# Swapping residues in a minibinder for a Ramlibacter protein

The target is the Activator of Hsp90 ATPase homologue 1/2-like C-terminal domain-containing protein from Ramlibacter.

Target sequence: MAVSTLVRVTRAYACSAERVYDAWLEPATARRFLFTTPLHGEVVRCEIEPGIGGRFTVVDRRSLNDGEGWLDVVHTGRFLQLDRPRRIAFAFAVPTWSPAETTVIIDITPQGDGCDLVLRHDLGPEVDGDATVERAEQGWTQMLLALERALQDA

Starting binder sequence: SAEIARRIAALPPFEYSFLRSVLVILDYGDFGGPTRANLLRANEELLERMSPEAVEIFEEILREAFGER

Structure prediction before any mutation:
């Protein structure tokens, strides 16, 4: 039996579940947080086709040496579930590194005037050590913080 | 780490630039990637051109990021 490694991150938002849900699927909003980093990333391509079987492509251009070079990191997905506003699930790959797909599930639960988001990422059985889990947790945590900032500016 | 950064700073520009790029890539916590295998395969040809010191630092960077195998 292969053992999958699961990453779980959470964040509470002061806005409605519908606003949080829609932000993942609207390119103008998504490009401000989705698969990018605040210090060295700039999304140069953000294409999202909502719908079961629809695909997304988000390319984040990351500076390497204080602007003396960059790397474009390609993130792709295929939507598995879209249940507004409560669930987004997609098959996820970073083809820059590997064509292998993993599963990401986002659950959004209304809480008063706000909502709680729980993200689960099944990294699969090929995870190479605990440090990889910690790095994945950090990446999703930073992205969920950026989502909050994107919603505040909208 | 500070020790790794100090060792990188002492290298010729080509090796310095490469190793700094690896550190930047790993610092972002890129959603479960890249893995150790990804980095080894992608840089196989470049590593053949590197000094023994640069290769040793690369291996140490991977060890810190992914643990010992």
């Amino acid at each position: 039996m292969a053992v999958s490694t699961l990453v779980r991150v959470t964040r509470a938002y002061a806005c409605s579940a519908e606003r949080v849900y829609d932000a993942w699927l609207e390119p103008a909003t998504a490009r401000r947080f989705l698969f990018t980093t605040p210090l060295h990333g700039e999304v140069v391509r953000c294409e999202i086709e909502p719908g079961i079987g629809g695909r997304f492509t988000v390319v984040d251009r990351r500076s390497l040496n204080d602007g003396e070079g960059w790397l474009d990191v390609v993130h792709t997905g295929r939507f598995l579930q879209l249940d507004r506003p409560r669930r987004i699930a997609f098959a996820f790959a970073v083809p820059t590194w590997s064509p292998a797909e993993t599963t990401v599930i986002i659950d959004i639960t209304p809480q008063g005037d706000g909502c709680d988001l729980v993200l689960r990422h099944d990294l699969g059985p090929e995870v190479d050590g605990d440090a990889t889990v910690e790095r994945a947790e950090q990446g999703w945590t930073q992205m969920l913080l950026a989502l909050e900032r994107a919603l505040q500016d909208a | 780490s500070a020790e790794i950064a100090r060792r990188i700073a002492a290298l010729p520009p080509f090796e310095y630039s490469f190793l700094r790029s690896v550190l930047v890539i790993l610092d972002y916590g890129d959603f479960g990637g890249p893995t150790r295998a990804n980095l080894l395969r992608a840089n196989e040809e470049l590593l053949e051109r590197m000094s023994p010191e640069a290769v040793e630092i690369f291996e140490e960077i991977l060890r810190e990021a992914f643990g010992e195998r």

All structures and binding changes here come from computer prediction, not from laboratory measurement.

## Step 1

In the starting binder, L26 touches target R135, N38 rests on target W97, and loop glycines G29 and G33 only graze the surface. Would you expect L26W, G29N, G33W and N38M to loosen the binder's hold?

Prediction: No, the modelled hold is about the same, so the start remains the working design. The binder shifts, placing W33 against a target patch around F92 and V94, and M38 against target A100. Losses elsewhere, including binder I25's contact with target L71, may cancel these gains.

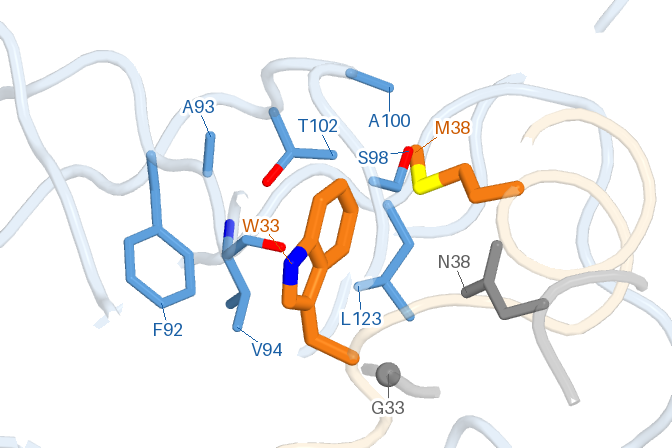
G33W and N38M near target F92, V94 and A100, with old side chains gray, new ones orange and target residues blue. Dashes in these pictures mark polar contacts in a single prediction; the description keeps to bonds found in a majority of the models.

## Step 2

Binder V24 leans on target L64, G32 makes only glancing contacts, and R36 forms a salt bridge with target D128. Are V24T, G32N and R36K predicted to weaken binding?

Prediction: No, computed binding looks unaffected, and the swaps are dropped. T24 keeps the valine's contact and N32 reaches target F92 and H121. K36 trades the salt bridge for a backbone hydrogen bond, perhaps offsetting the added packing.

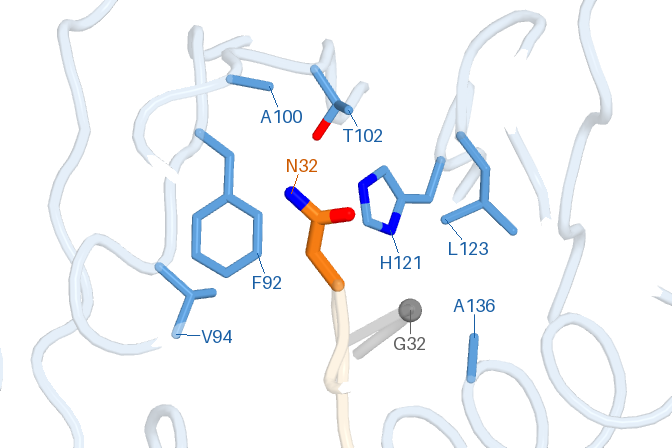
G32N beside target F92 and H121.

## Step 3

Binder S17, in helix 2, has no lasting contact, while loop residue F31 sits in a hydrophobic pocket formed by target F35, F92, G139, W140 and M143. Would the variant with S17Y and F31A be a stronger or a weaker candidate?

Prediction: Stronger, the modelling suggests, and both swaps are kept. Y17 finds no steady partner, and A31 retains only target G139 and W140. Binder Y28 gains a hydrogen bond to the backbone of target S63. A smaller residue may let the loop settle better, though neither swap is tested alone.

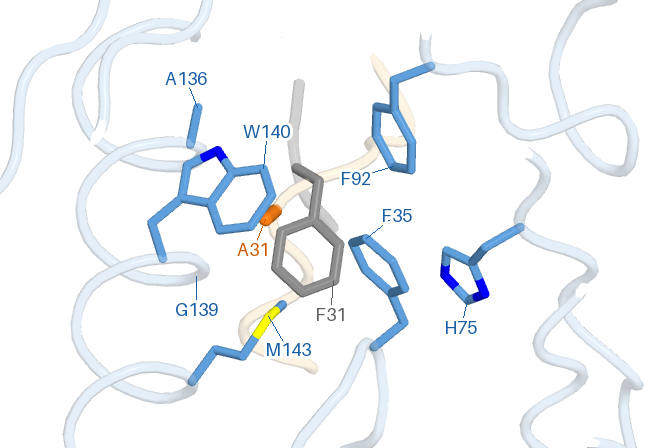
F31A among target F35, F92, G139, W140 and M143.

## Step 4

Binder I25, in helix 2, lies against target L71 and W97, and loop residue P34 meets the same tryptophan. Would you expect I25K and P34D to loosen the hold?

Prediction: Yes, the predicted hold loosens greatly, and the working design stands. The variant cannot be placed reliably on the target. Both swaps put charges where nonpolar side chains covered an aromatic ring, which is probably costly.

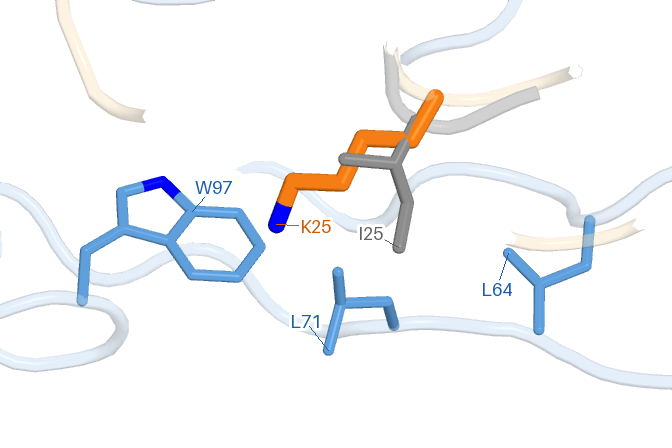
I25K overlaid on the earlier design's pose, near target L64, L71 and W97.

## Step 5

Binder L26, at the end of helix 2, meets target R135 through packing and a backbone hydrogen bond. Does L26W alone weaken predicted binding?

Prediction: Yes, computed binding falls sharply, and leucine stays. No dependable complex emerges. Tryptophan may be too bulky in this setting; it is tolerated in step 1, but with different neighbors and a shifted binder.

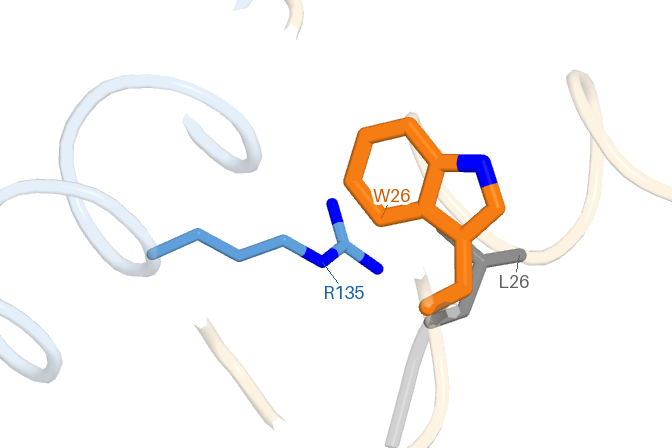
L26W beside target R135.

## Step 6

Binder P34 touches target W97, and R36, in helix 3, pairs with target D128. Would P34V with R36H make a stronger or a weaker candidate?

Prediction: Much weaker as modelled, so neither swap is kept. The binder's position becomes uncertain. Valine lacks proline's constraint on the loop, and histidine is shorter than arginine and mostly neutral; either change could be responsible.

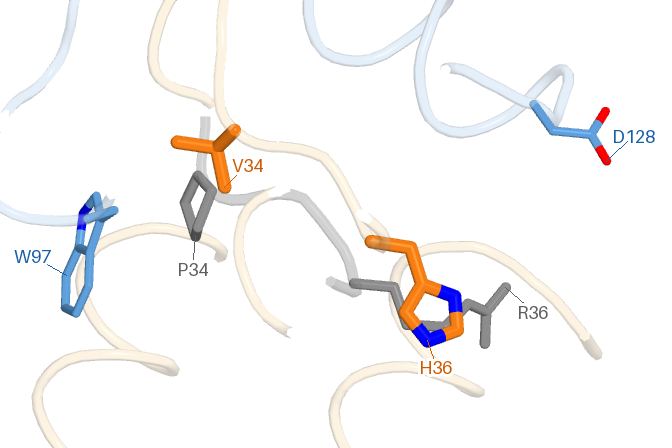
P34V and R36H with target W97 and D128.

## Step 7

Binder F66, in helix 4, rests against target R135. Would you expect F66Q to loosen the hold?

Prediction: Yes, the computed hold is far looser, and phenylalanine stays. There is no trustworthy arrangement to inspect. An aromatic ring here may support the binder's own helix packing as well as the interface, a role that polar glutamine would fill poorly.

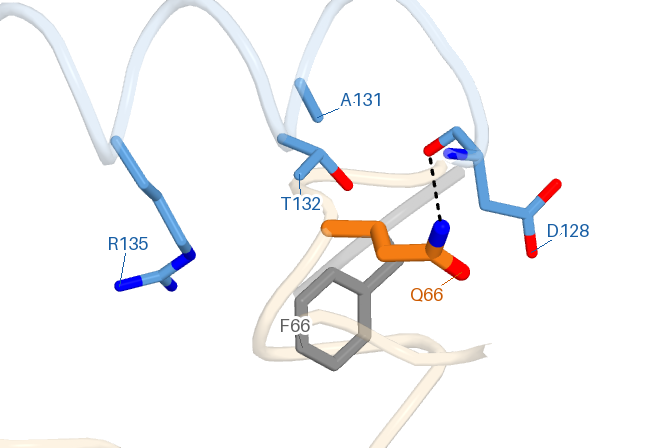
F66Q near target A131, T132 and R135.

## Step 8

Binder V22 has no steady target partner, I25 and N38 both touch target W97, and A31 meets target G139 and W140. Are V22A, I25A, A31T and N38D expected to weaken binding?

Prediction: Yes, predicted binding is far weaker, and all are discarded. No clear binding mode remains. Trimming helix 2 may remove hydrophobic support, and branched threonine may fit the pocket badly, but these effects cannot be separated.

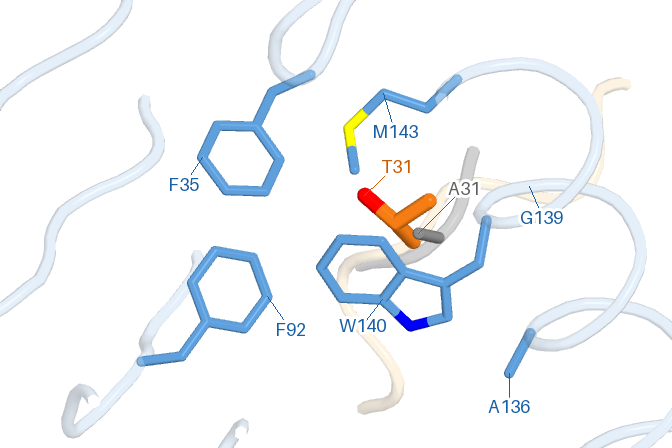
A31T near target G139, W140 and M143.

## Step 9

Binder L26 contacts target R135, and loop residue D30 forms a salt bridge with target R62. Would the variant with L26I and D30T be a stronger or a weaker candidate?

Prediction: Weaker, by the computation, so the working design stands. I26 keeps the packing but loses the backbone hydrogen bond. T30 hydrogen-bonds to target R62 and H75, which may not make up for the lost charge pair.

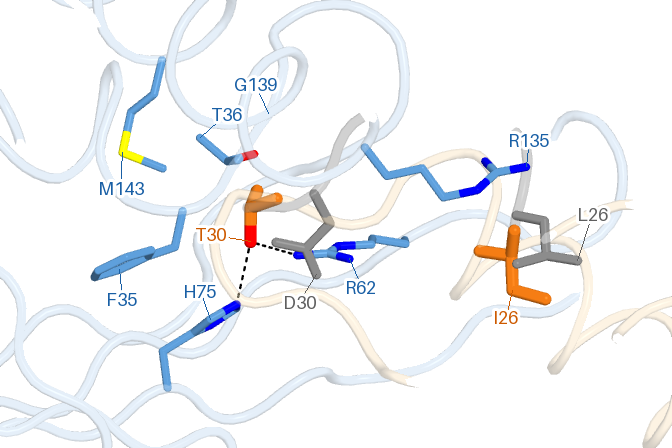
D30T and L26I with target R62, H75 and R135.

## Step 10

Binder V24, in helix 2, presses against target L64. Would you expect V24A to loosen the hold?

Prediction: No, the modelled hold tightens, and A24 joins the working design. Alanine only brushes target L64, so the contacts do not explain the gain. Possibly alanine, which favors helices more than valine or threonine does, steadies helix 2.

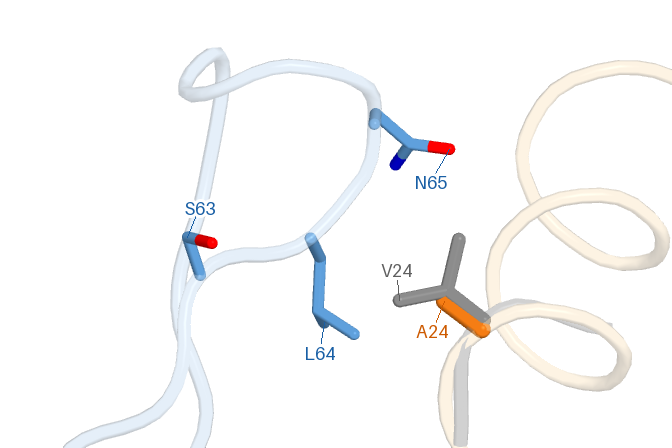
V24A beside target S63, L64 and N65.

## Step 11

Binder Y17 now touches target N65, A31 meets target G139 and W140, G33 grazes target W97, and E48 in helix 3 has no lasting contact. Do Y17S, A31P, G33A and E48R weaken predicted binding?

Prediction: Yes, modelled binding weakens, and none is kept. P31 fills more of the pocket, A33 reaches target R135 and A136, and R48 finds no partner. However, S17 scarcely reaches the target, binder S21 loses its hydrogen bond to target N65, and binder F66 leaves target R135. These losses may outweigh the fuller pocket.

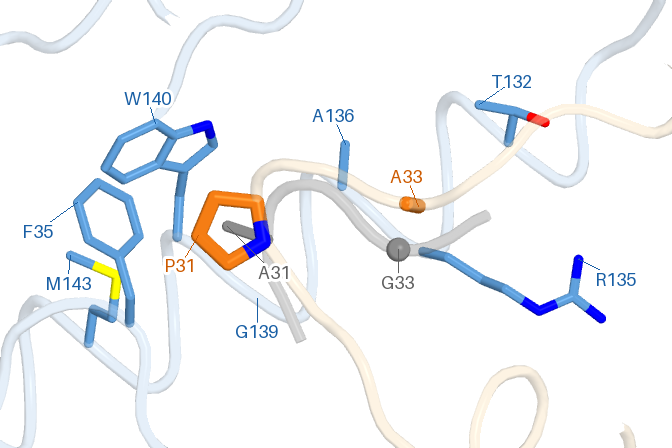
A31P and G33A near target F35, R135, A136 and W140.

## Step 12

Binder N38, in helix 3, lies on target W97, and F66 on target R135. Would N38M with F66V give a stronger or a weaker candidate?

Prediction: Far weaker in the modelling, and both are dropped. The variant has no reliable placement. Losing the ring at position 66 is a plausible cause, given step 7, although methionine may contribute.

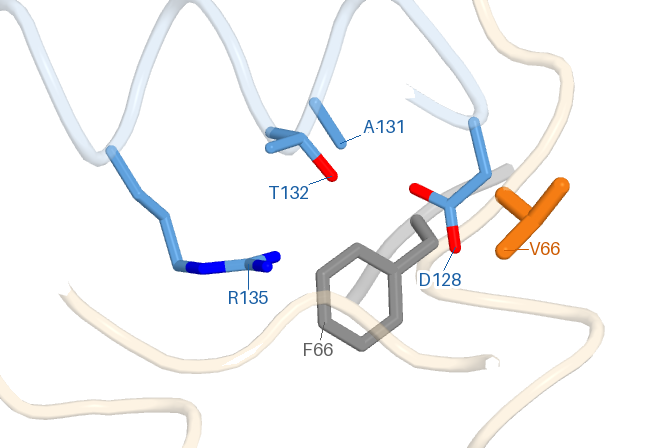
F66V near target A131, T132 and R135.

## Step 13

Binder R36 holds target D128 through a salt bridge and a backbone hydrogen bond, while F66 touches target R135. Would you expect R36Y and F66Y to loosen the hold?

Prediction: Yes, the predicted hold loosens greatly, and the working design stands. The new contacts are too uncertain to read. F66Y preserves a ring whereas R36Y removes a charge pair, making the latter the likelier cause.

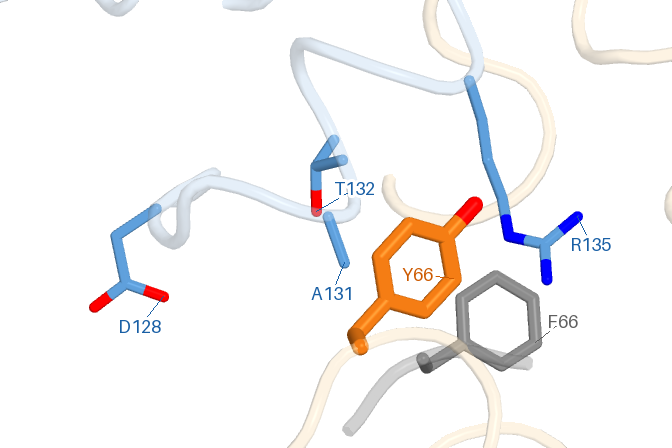
F66Y near target D128, T132 and R135.

## Step 14

Binder G32 skims target F92, V94 and W97. In helix 3, N38 touches that tryptophan and A42 has no steady contact. Are G32A, N38E and A42L predicted to weaken binding?

Prediction: No, they strengthen computed binding, and all are carried forward. A32 sits against target F92 and makes a backbone hydrogen bond to target W97. E38 lies along target W97 and S98, and L42 also reaches the tryptophan. Enclosing this ring more fully probably helps, though the credit belongs to the set.

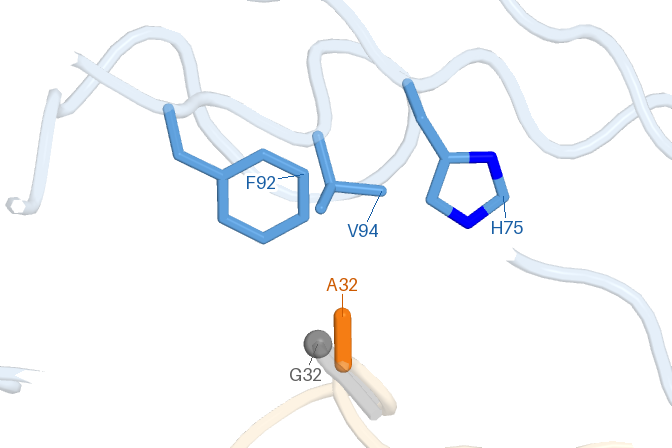
G32A beside target H75, F92 and V94.

## Step 15

In the binder's loop, D27 lightly touches target H40, and D30 pairs with target R62. Would the variant with D27L and D30T be a stronger or a weaker candidate?

Prediction: Much weaker as computed, so both aspartates stay. No convincing complex forms. The swaps strip negative charge from a loop facing arginine and histidine, which probably matters, since D30T also features in the decline at step 9.

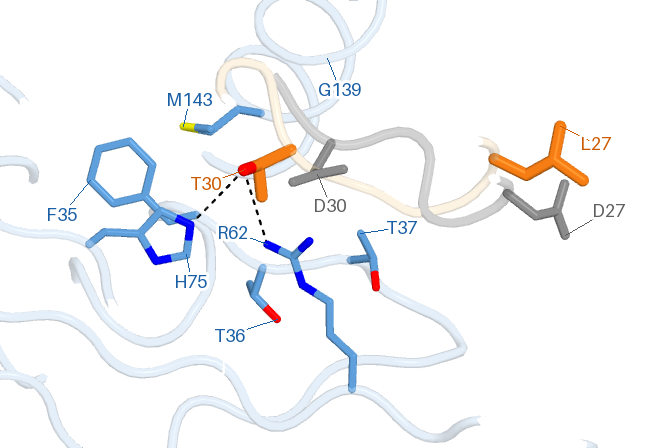
D30T and D27L near target T37, R62 and H75.

## Step 16

Binder L26 and F66 touch target R135, A32 meets target F92 and W97, and R36 pairs with target D128. Would you expect L26K, A32S, R36K and F66Q to loosen the hold?

Prediction: Yes, the modelled hold is far looser, and the swaps are discarded. Where the binder sits is unclear. F66Q, damaging alone in step 7, may be explanation enough, and K26 could also repel target R135.

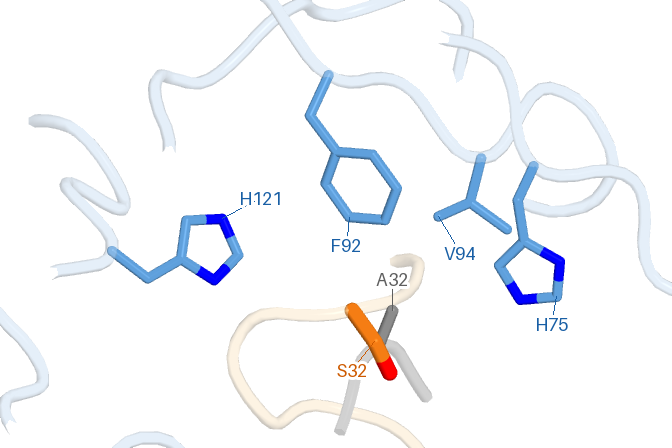
A32S overlaid on the earlier design's pose, near target H75, F92 and V94.

## Step 17

Binder Y28 lies against target H40 and R62 and hydrogen-bonds to the target backbone at S63. Binder A32, P34 and F66 touch target F92, W97 and R135, respectively. Do Y28M, A32D, P34V and F66I weaken predicted binding?

Prediction: Yes, computed binding drops steeply, and the working design stands. With no dependable structure, the cause is open. Burying a charge beside target F92, freeing the loop from proline and losing the ring at binder position 66 could each contribute.

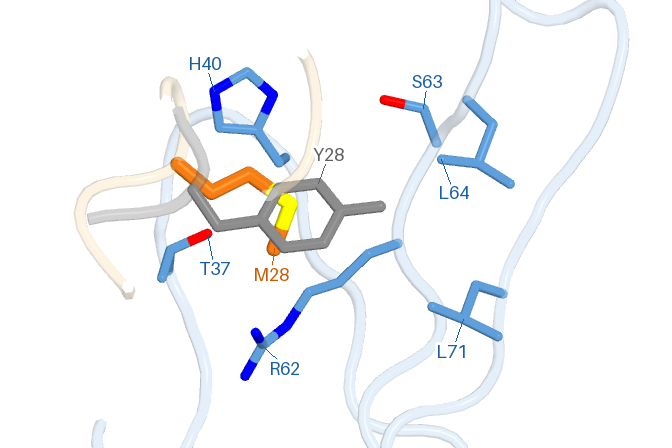
Y28M overlaid on the earlier design's pose, near target H40, R62 and S63.

## Step 18

Binder I25 touches target L71 and W97, D27 grazes target H40, Y28 engages target H40, R62 and S63, and F66 meets target R135. Would I25M, D27E, Y28P and F66Y make a stronger or a weaker candidate?

Prediction: Stronger, the modelling suggests, and all enter the working design. E27 reaches target T37, H40 and R62, hydrogen-bonding to the histidine. M25 keeps target W97, while P28 and Y66 make only faint contact. Binder R20 and A24 gain backbone-mediated hydrogen bonds with target L64 and R62, respectively, although R20 loses a salt bridge to target D66. The longer glutamate appears to take over the site Y28 vacates, but no swap is isolated.

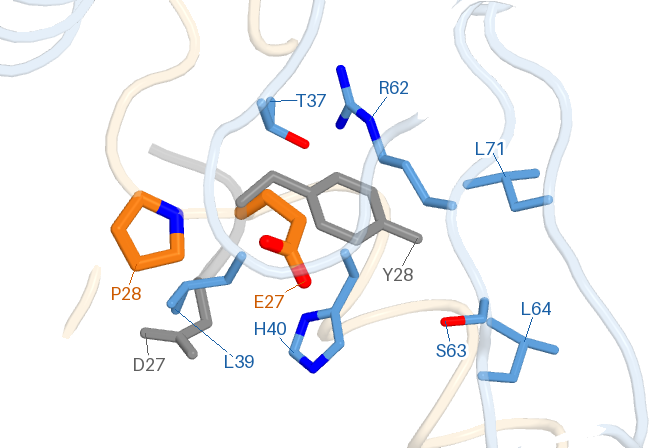
Y28P and D27E near target T37, H40 and R62.

## Step 19

Binder R20, in helix 2, lies along target L64 and hydrogen-bonds to its backbone. Would you expect R20W to loosen the hold?

Prediction: No, the predicted hold is essentially unchanged, and arginine stays. W20 settles on target N65 while binder Y16 loses its contact there, apparently an even trade.

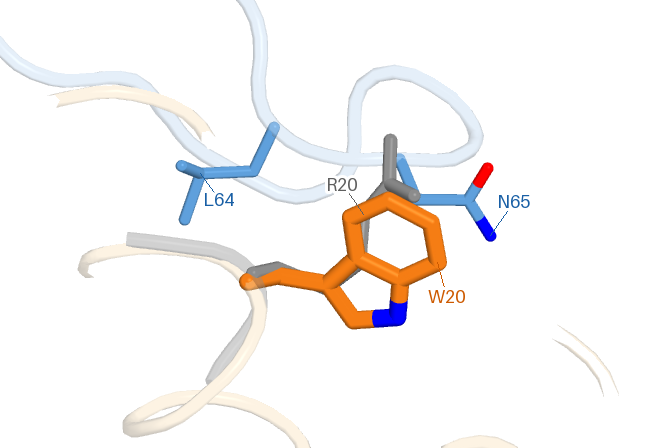
R20W beside target L64 and N65.

## Which design comes out best?

The design from step 18 is predicted to bind far better than the start, with a confidently modelled interface. It carries S17Y, V24A, I25M, D27E, Y28P, F31A, G32A, N38E, A42L and F66Y.

Final sequence: SAEIARRIAALPPFEYYFLRSVLAMLEPGDAAGPTRAELLRLNEELLERMSPEAVEIFEEILREAYGER

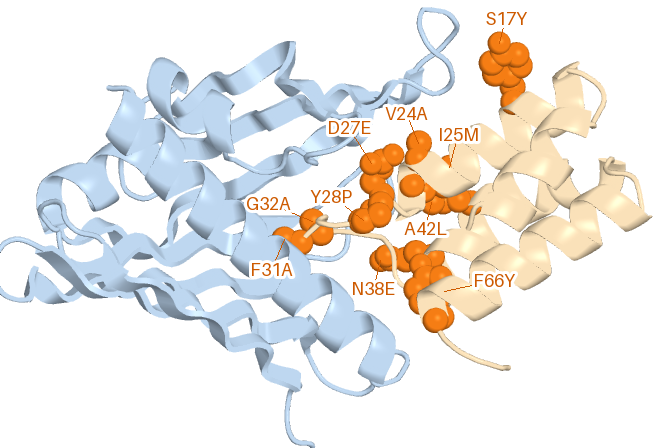
The whole final complex, with the target pale blue, the binder pale orange and side chains that differ from the start as orange spheres.

## What does this target want from a binder?

The predictions favor largely nonpolar packing around target W97, supplied by binder M25, P34 and L42, with E38 alongside. They also favor an acidic loop, with binder E27 at target H40 and D30 paired with target R62. On the other side, they favor keeping binder L26 against target R135 and R36 against target D128.

Small side chains do well at binder positions 24, 31 and 32, where alanines meet target L71, W140 and F92, respectively. Only V24A shows its benefit alone; the other gains come in groups. Position 66 appears to need an aromatic ring even with little target contact, whereas position 20 accepts arginine or tryptophan.

The predictions argue against lone swaps to tryptophan at binder position 26 or glutamine at 66. Less certainly, because the swaps come together, they disfavor charges at 25, 32 or 34, and the loss of proline at 34, negative charge at 30 or positive charge at 36.